Designing a minibinder against a choice-of-anchor J domain-containing protein

The target, a choice-of-anchor J domain-containing protein from the Chryseobacterium group: PYQVNADFDNERCDGAVAPTILFSDEFGTTLNATNWTAVSVTGAQVWKTSNQGTGSNYYAVMNGFANGSNENEDWLISKEIDLNGYSQFNLTFDSDVRYNGTVLKAFVTDNYSGDPTTTTWTQLSATFDTNSGAFGFVNSGNVSLNSFAGKKVRIAFKYVSTTSAANTWEIDNVKVKAKP

The starting design, a 93-residue minibinder: MKVKASAILHDLETGEEFPAENVKYLIDANGKSYVQAVVTVPKGKYSDEDVNKVSLKVELEIDGVVTYKDIRELDLFTQEVNGKTVLNIQAYV

Folding the sequences together gives this model.
Amino acid sequence: PYQVNADFDNERCDGAVAPTILFSDEFGTTLNATNWTAVSVTGAQVWKTSNQGTGSNYYAVMNGFANGSNENEDWLISKEIDLNGYSQFNLTFDSDVRYNGTVLKAFVTDNYSGDPTTTTWTQLSATFDTNSGAFGFVNSGNVSLNSFAGKKVRIAFKYVSTTSAANTWEIDNVKVKAKP
Amino acid sequence: MKVKASAILHDLETGEEFPAENVKYLIDANGKSYVQAVVTVPKGKYSDEDVNKVSLKVELEIDGVVTYKDIRELDLFTQEVNGKTVLNIQAYV
Repeated sequence: PYQVNADFDNERCDGAVAPTILFSDEFGTTLNATNWTAVSVTGAQVWKTSNQGTGSNYYAVMNGFANGSNENEDWLISKEIDLNGYSQFNLTFDSDVRYNGTVLKAFVTDNYSGDPTTTTWTQLSATFDTNSGAFGFVNSGNVSLNSFAGKKVRIAFKYVSTTSAANTWEIDNVKVKAKP
Repeated sequence: MKVKASAILHDLETGEEFPAENVKYLIDANGKSYVQAVVTVPKGKYSDEDVNKVSLKVELEIDGVVTYKDIRELDLFTQEVNGKTVLNIQAYV
């Protein structure tokens, strides 16, 4: 009932040090403004939260379909996360996609300008869901942030849609963990 | 392929029905078929959380062959526009 996280694979079975959680958001009924800034560069649709009628399991969602497919560029940008004091850092998250459209992208920066279009971002390599025709979250894998050790960073997800196609992307269980 | 599509939103509890607009039939990159539809209802009648209280009845004519589907697994996104609630619906067929 608890397998997944508490002692996870490391279940410390080998004496390894448990990771420290530097950032975690499993999302609730509204997008937590302490943790996230949603920025719409183009279009009228914005990141929000939803449970798709499940009652309790909320996630962040971006969907450019509103009376047709719409052009959107929308960013979901984290609060500042301090990567001092440790040498190893991993981002993990879950993602789900349905319908035709572009692939969601994840980024990191150590120098957020206040405007995602003028910020220099480093694109992160993560596993994203590839649309199986059904709702189902896929884990990103361990996404290293080690090249940003000693920095204060922000993580971002960038959604893009066009008037030809607007898919639905969901993100959940965003965590940044650190180890010595 | 020649496709005509229409749809009606159906309230599973009350039986109330609302016609859909801008109904489109699409095929995704994996070959799966889905529909898009827009339904306007009175302000506040449904929210995103009411997705399990409605179904979408779809009539598809593909190359002259008519089929009917009553789809319960919907993606529903609502917005308030000019004193009405607009339901933006996508669903695999």

The site spans strands and loops of the target, with aromatic Phe65 and Tyr99, positively charged Lys48 and Arg98, and polar Gln52, Asn67 and Asn100. All structures and binding outcomes here are computer predictions, not measurements. Each step modifies the best design so far, initially the starting design, and substitutions carry forward only when they improve on it.

1. N52H+N88W. Binder Asn52 only grazes target Gln52 and Gly53, while binder Asn88 rests against target Phe65 and Ala66 and hydrogen-bonds to the Asn67 backbone. Once these substitutions are made, the binder is predicted to grip the target far more loosely. No reliable bound structure emerges. Tryptophan may be too bulky to replace a small, hydrogen-bonded amide here, though either substitution could be responsible.

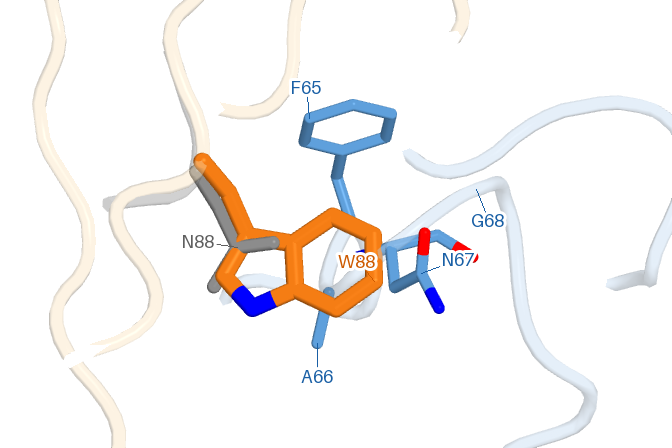
N88W overlaid on the earlier pose near target Phe65, Ala66 and Asn67, with the old side chain gray, the new one orange and target residues blue. These views use one predicted model apiece and draw its polar contacts as dashes; the discussion ignores those that don't recur across predictions.

2. E49D+F77R. Binder Glu49 hydrogen-bonds to target Tyr58, and binder Phe77 lies against target Lys48. The predicted affinity of this variant trails that of the starting design. The shorter Asp49 has no lasting contact. Arg77 bonds to the backbone of target Asn63 but brings positive charge close to Lys48, so repulsion and the lost bond may both contribute.

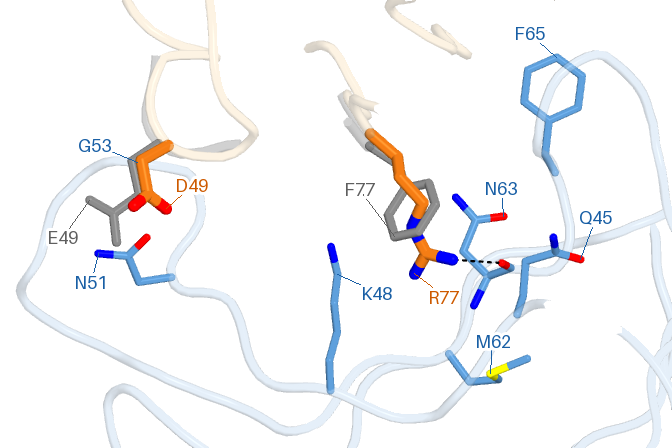
F77R and E49D, with target residues including Lys48, Asn63 and Phe65.

3. V23I+A91V. Binder Val23 makes no persistent target contact, and binder Ala91 just brushes target Tyr99. The variant's computed affinity decreases. Ile23 still has no partner and Val91 still only brushes Tyr99, so the contacts do not explain the loss.

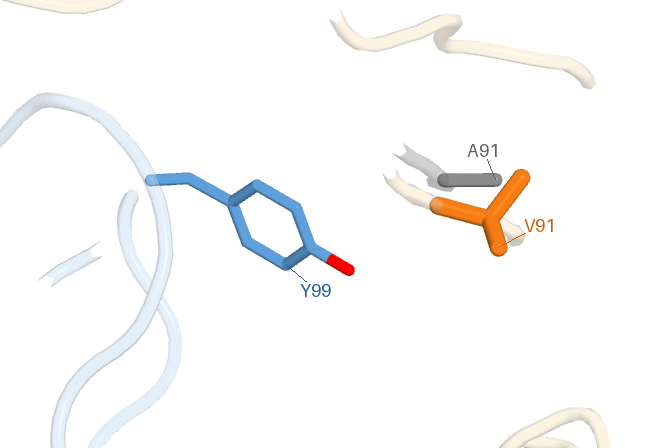
A91V beside target Tyr99.

4. Y34E+D48N. Binder Tyr34 sits against target Tyr99 and hydrogen-bonds to Asn100, while binder Asp48 forms a salt bridge with target Lys48. With this pair, the binder is expected to hold the target far more loosely. Its placement becomes uncertain. Glutamate lacks the aromatic ring and asparagine lacks the negative charge, so each substitution plausibly removes an anchor.

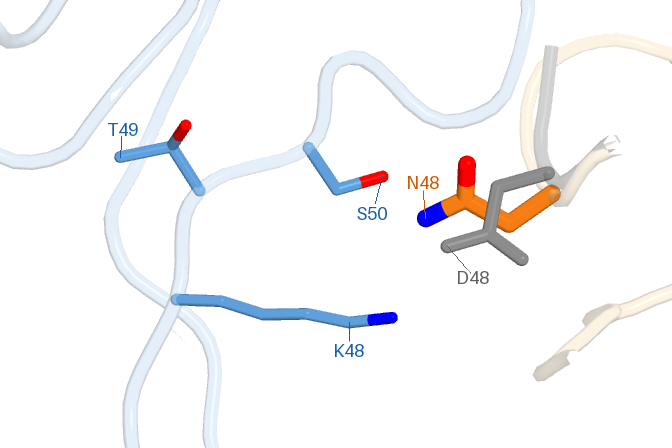
D48N overlaid on the earlier pose near target Lys48, Thr49 and Ser50.

5. Q36N+F77L. Binder Gln36 leans on target Phe65, and binder Phe77 on target Lys48. The modelled affinity falls far short of the starting design's. There is no dependable complex to inspect. Both side chains become smaller and might no longer reach their partners, but this step cannot separate their effects.

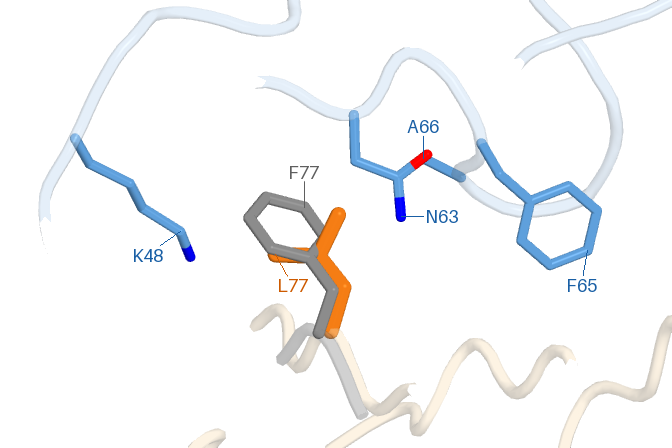
F77L near target Lys48, Asn63, Phe65 and Ala66.

6. E73R+L74K. In a binder loop, Glu73 has no stable target contact and Leu74 only skims target Gln52. Predicted affinity increases greatly, and this variant becomes the best design so far. Arg73 now lies against target Phe135, while Lys74 lightly touches Gln52 and Phe135. Binder Asp75 also gains packing against target Phe135, as does binder Tyr34 against target Asn100. Arginine's flat, positively charged end suits an aromatic ring, which may explain the gain, although Lys74 could share the credit.

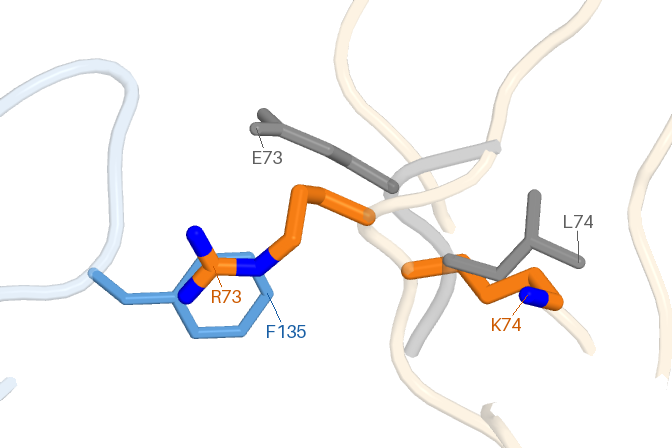
L74K and E73R with target Phe135.

7. Q36E+Y92M. Binder Gln36 contacts target Phe65. Binder Tyr92 nestles against target Arg98, Tyr99 and Gly133, hydrogen-bonding to Asn131 and the Tyr99 backbone. After these substitutions, the predicted grip is far looser than that of the best design so far. No convincing binding mode appears. Methionine cannot reproduce tyrosine's ring or hydroxyl, and a negative charge may sit poorly against Phe65.

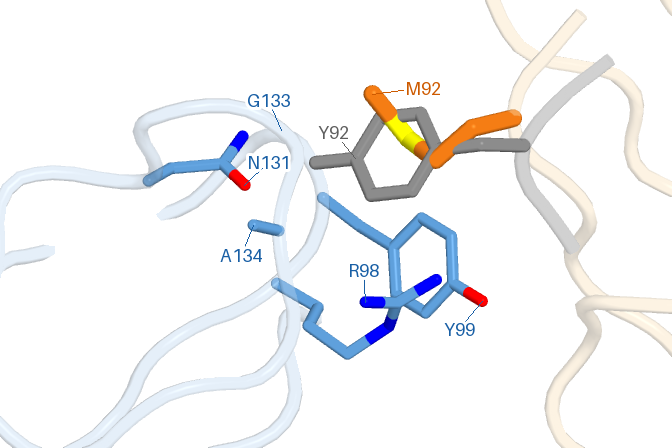
Y92M among target Arg98, Tyr99, Asn131 and Gly133.

8. R73S+Q90V. Binder Arg73 rests on target Phe135. Binder Gln90 fits against target Phe65 and Tyr99, and its backbone hydrogen-bonds to Tyr99. The computed affinity lags far behind that of the best design so far. The binder cannot be placed reliably, but both replacements are probably too short to cover these aromatic surfaces.

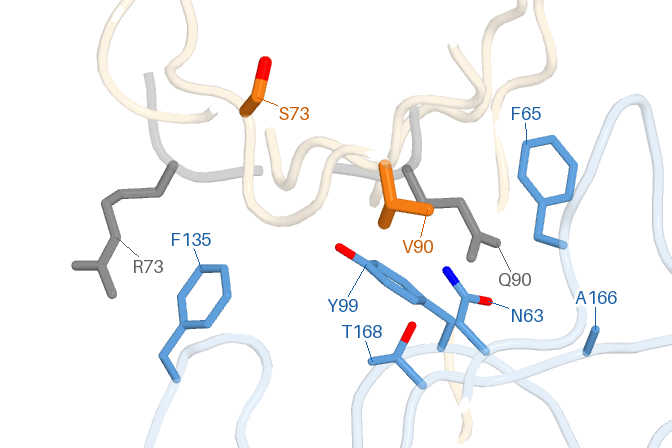
Q90V and R73S overlaid on the earlier pose near target Phe65, Tyr99 and Phe135.

9. N52M+F77L. In the best design so far, binder Asn52 hydrogen-bonds to the backbone of target Gln52, and binder Phe77 contacts target Lys48, Val61 and Asn63. Predicted affinity is roughly maintained, and the pair is not kept. Met52 only grazes the target, and Leu77 retains packing against Asn63 alone. Binder Gln79 gains contact with target Ala66, while binder Asp75 loses target Phe135. Leucine seems tolerable here, which points toward Q36N as the problem in step 5, although the backgrounds differ.

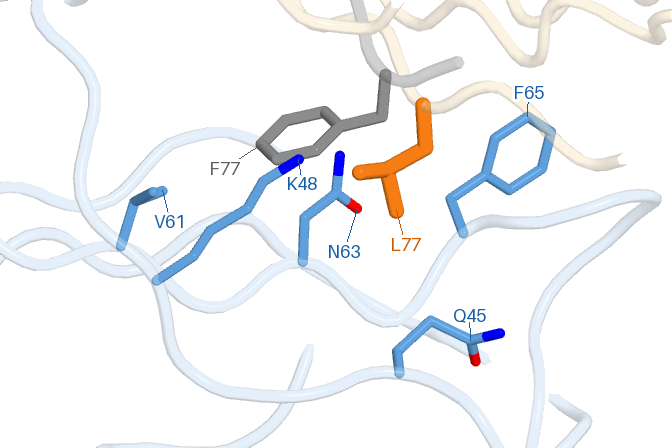
F77L with target Lys48, Val61 and Asn63.

10. F77N+Y92H. Binder Phe77 covers target Lys48, Val61 and Asn63, while binder Tyr92 engages target Arg98, Tyr99, Asn131 and Gly133. With both replaced, the binder is predicted to grip more loosely. Asn77 hydrogen-bonds to the backbone of target Asn63 and Phe65. His92 still meets Arg98 and Tyr99 but lacks tyrosine's hydrogen bonds. Binder Ile27 and Tyr34 also lose bonds to target Asn100, suggesting that the new contacts cannot offset a wider loosening.

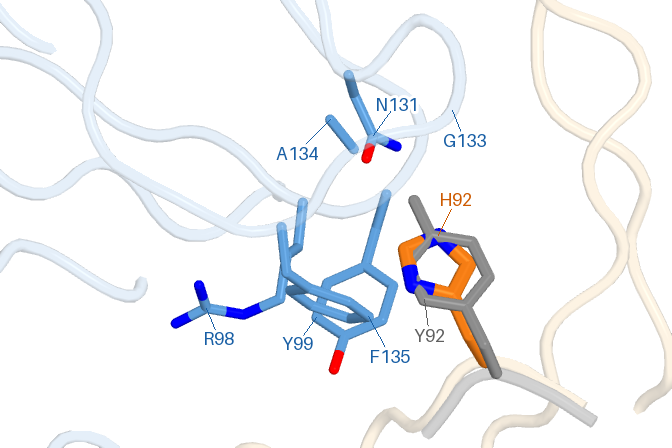
Y92H near target Arg98, Tyr99, Asn131 and Gly133.

11. D28S+R73W. Binder Asp28 lightly touches target Asn100 and Asn131, and binder Arg73 lies on target Phe135. The expected affinity is below that of the best design so far. Ser28 stays peripheral, and Trp73, despite being aromatic, finds no steady partner. Binder Lys74 gains contacts, including a salt bridge to target Asp96, but binder Asp75 loses hydrogen bonds to target Gln52 and Tyr99. The loop may rearrange at a net cost.

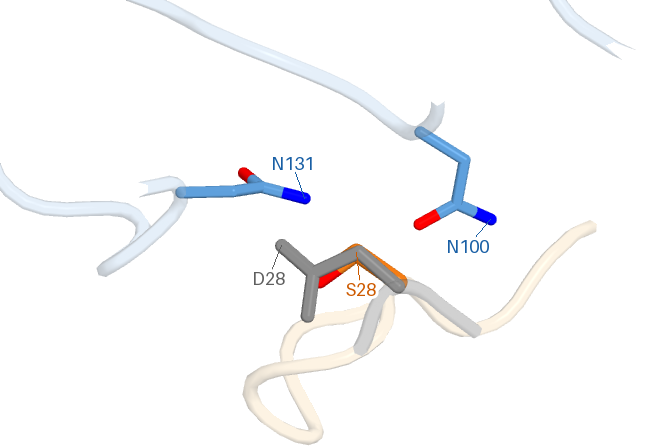
D28S beside target Asn100 and Asn131.

12. V51A+N88Q. Binder Val51 contacts target Gln52, while binder Asn88 meets target Phe65, Ala66 and the Asn67 backbone. The variant's modelled affinity drops sharply. Both new residues keep those contacts, so the local picture does not explain the result. Elsewhere, binder Tyr34 loses packing and a hydrogen bond with target Asn100, and binder Asn52 loses its bond to target Gln52. Small size changes may shift how the whole binder sits.

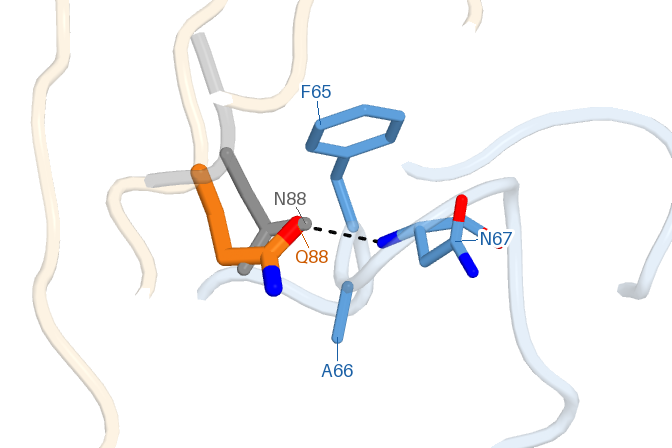
N88Q next to target Phe65, Ala66 and Asn67.

13. M1E+L26E. Neither Met1, at the binder's amino terminus, nor Leu26, in its third strand, contacts the target consistently. Once both become glutamate, the binder is predicted to grip more tightly, making this the best design so far. Neither glutamate makes a lasting contact, and binder Asp75 loses its packing against target Phe135. The contacts do not account for the gain; an effect on overall charge or the binder's fold is possible.

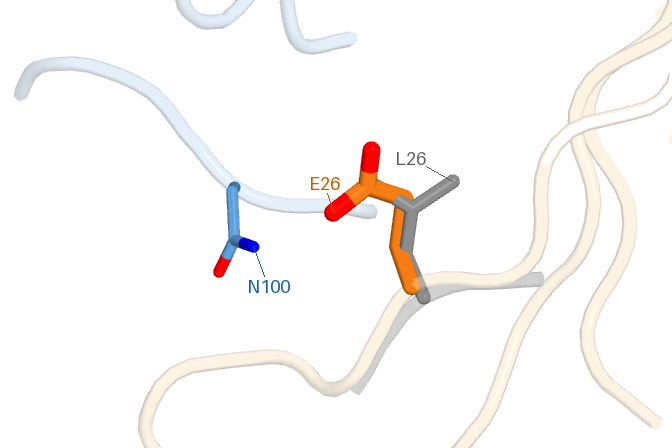
L26E with target Asn100.

14. I27N+R73L. Binder Ile27 hydrogen-bonds through its backbone to target Asn100, and binder Arg73 contacts target Phe135. The predicted affinity trails that of the best design so far by a wide margin. Asn27 preserves the backbone bond, but Leu73 loses Phe135, and new contacts elsewhere with target Ser132 and Thr168 apparently do not compensate. Losing arginine may again matter, and a polar residue at position 27 could also unsettle the binder's strand.

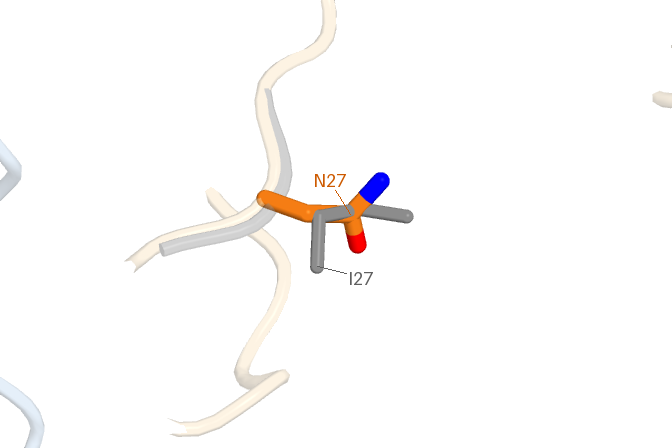
I27N in the binder, with no target residue near enough to show.

15. L76R+Q90M. The backbone of binder Leu76 hydrogen-bonds to target Gln52. Binder Gln90 lies against target Phe65 and Tyr99 and bonds to Asn63, Tyr99 and the Ala166 backbone. Computed affinity decreases steeply, leaving no trustworthy bound structure. Methionine cannot supply glutamine's amide hydrogen bonds, and arginine may disturb the strand at position 76; either could underlie the loss.

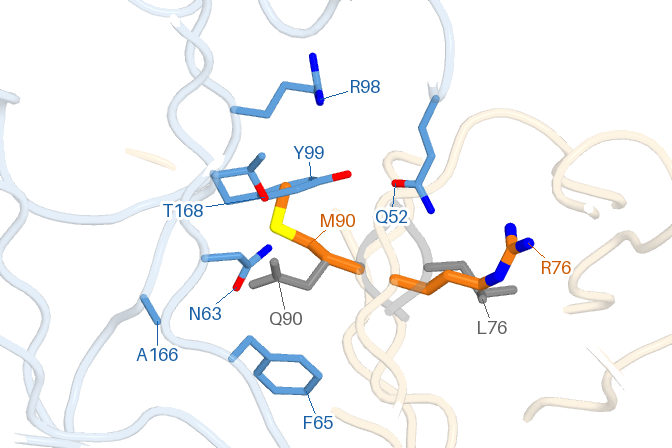
Q90M and L76R overlaid on the earlier pose near target Gln52, Asn63, Phe65 and Tyr99.

The best design overall carries E73R+L74K from step 6 and M1E+L26E from step 13, and is predicted to bind far better than the start.

Its sequence: EKVKASAILHDLETGEEFPAENVKYEIDANGKSYVQAVVTVPKGKYSDEDVNKVSLKVELEIDGVVTYKDIRRKDLFTQEVNGKTVLNIQAYV

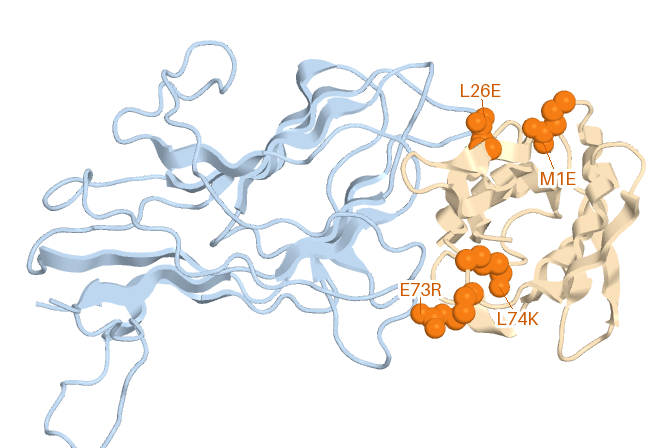
The final complex, with the target pale blue, the binder pale orange and side chains that differ from the start as orange spheres.

The predictions favor a binder that combines packing with hydrogen bonds around target Phe65, Tyr99 and Asn100. That means tyrosines at binder positions 34 and 92, and amides of the original lengths at Gln36, Asn88 and Gln90. Every variant altering one of these fares worse, though substitutions always come in pairs, so individual roles remain inferences.

Around this core, the predictions favor binder Arg73 against target Phe135, accompanied by binder Lys74. Binder Asp48 and Asp75 supply negative partners for target Lys48 and Arg98. Binder position 77 appears to prefer a hydrophobic side chain, with phenylalanine retained and leucine tolerated in one pairing. Glutamates at binder positions 1 and 26 help together without steady target contact.

The modelled results argue against placing positive charge beside target Lys48, exchanging binder Arg73 for serine, tryptophan or leucine, and resizing the core side chains or stripping their hydrogen-bonding groups.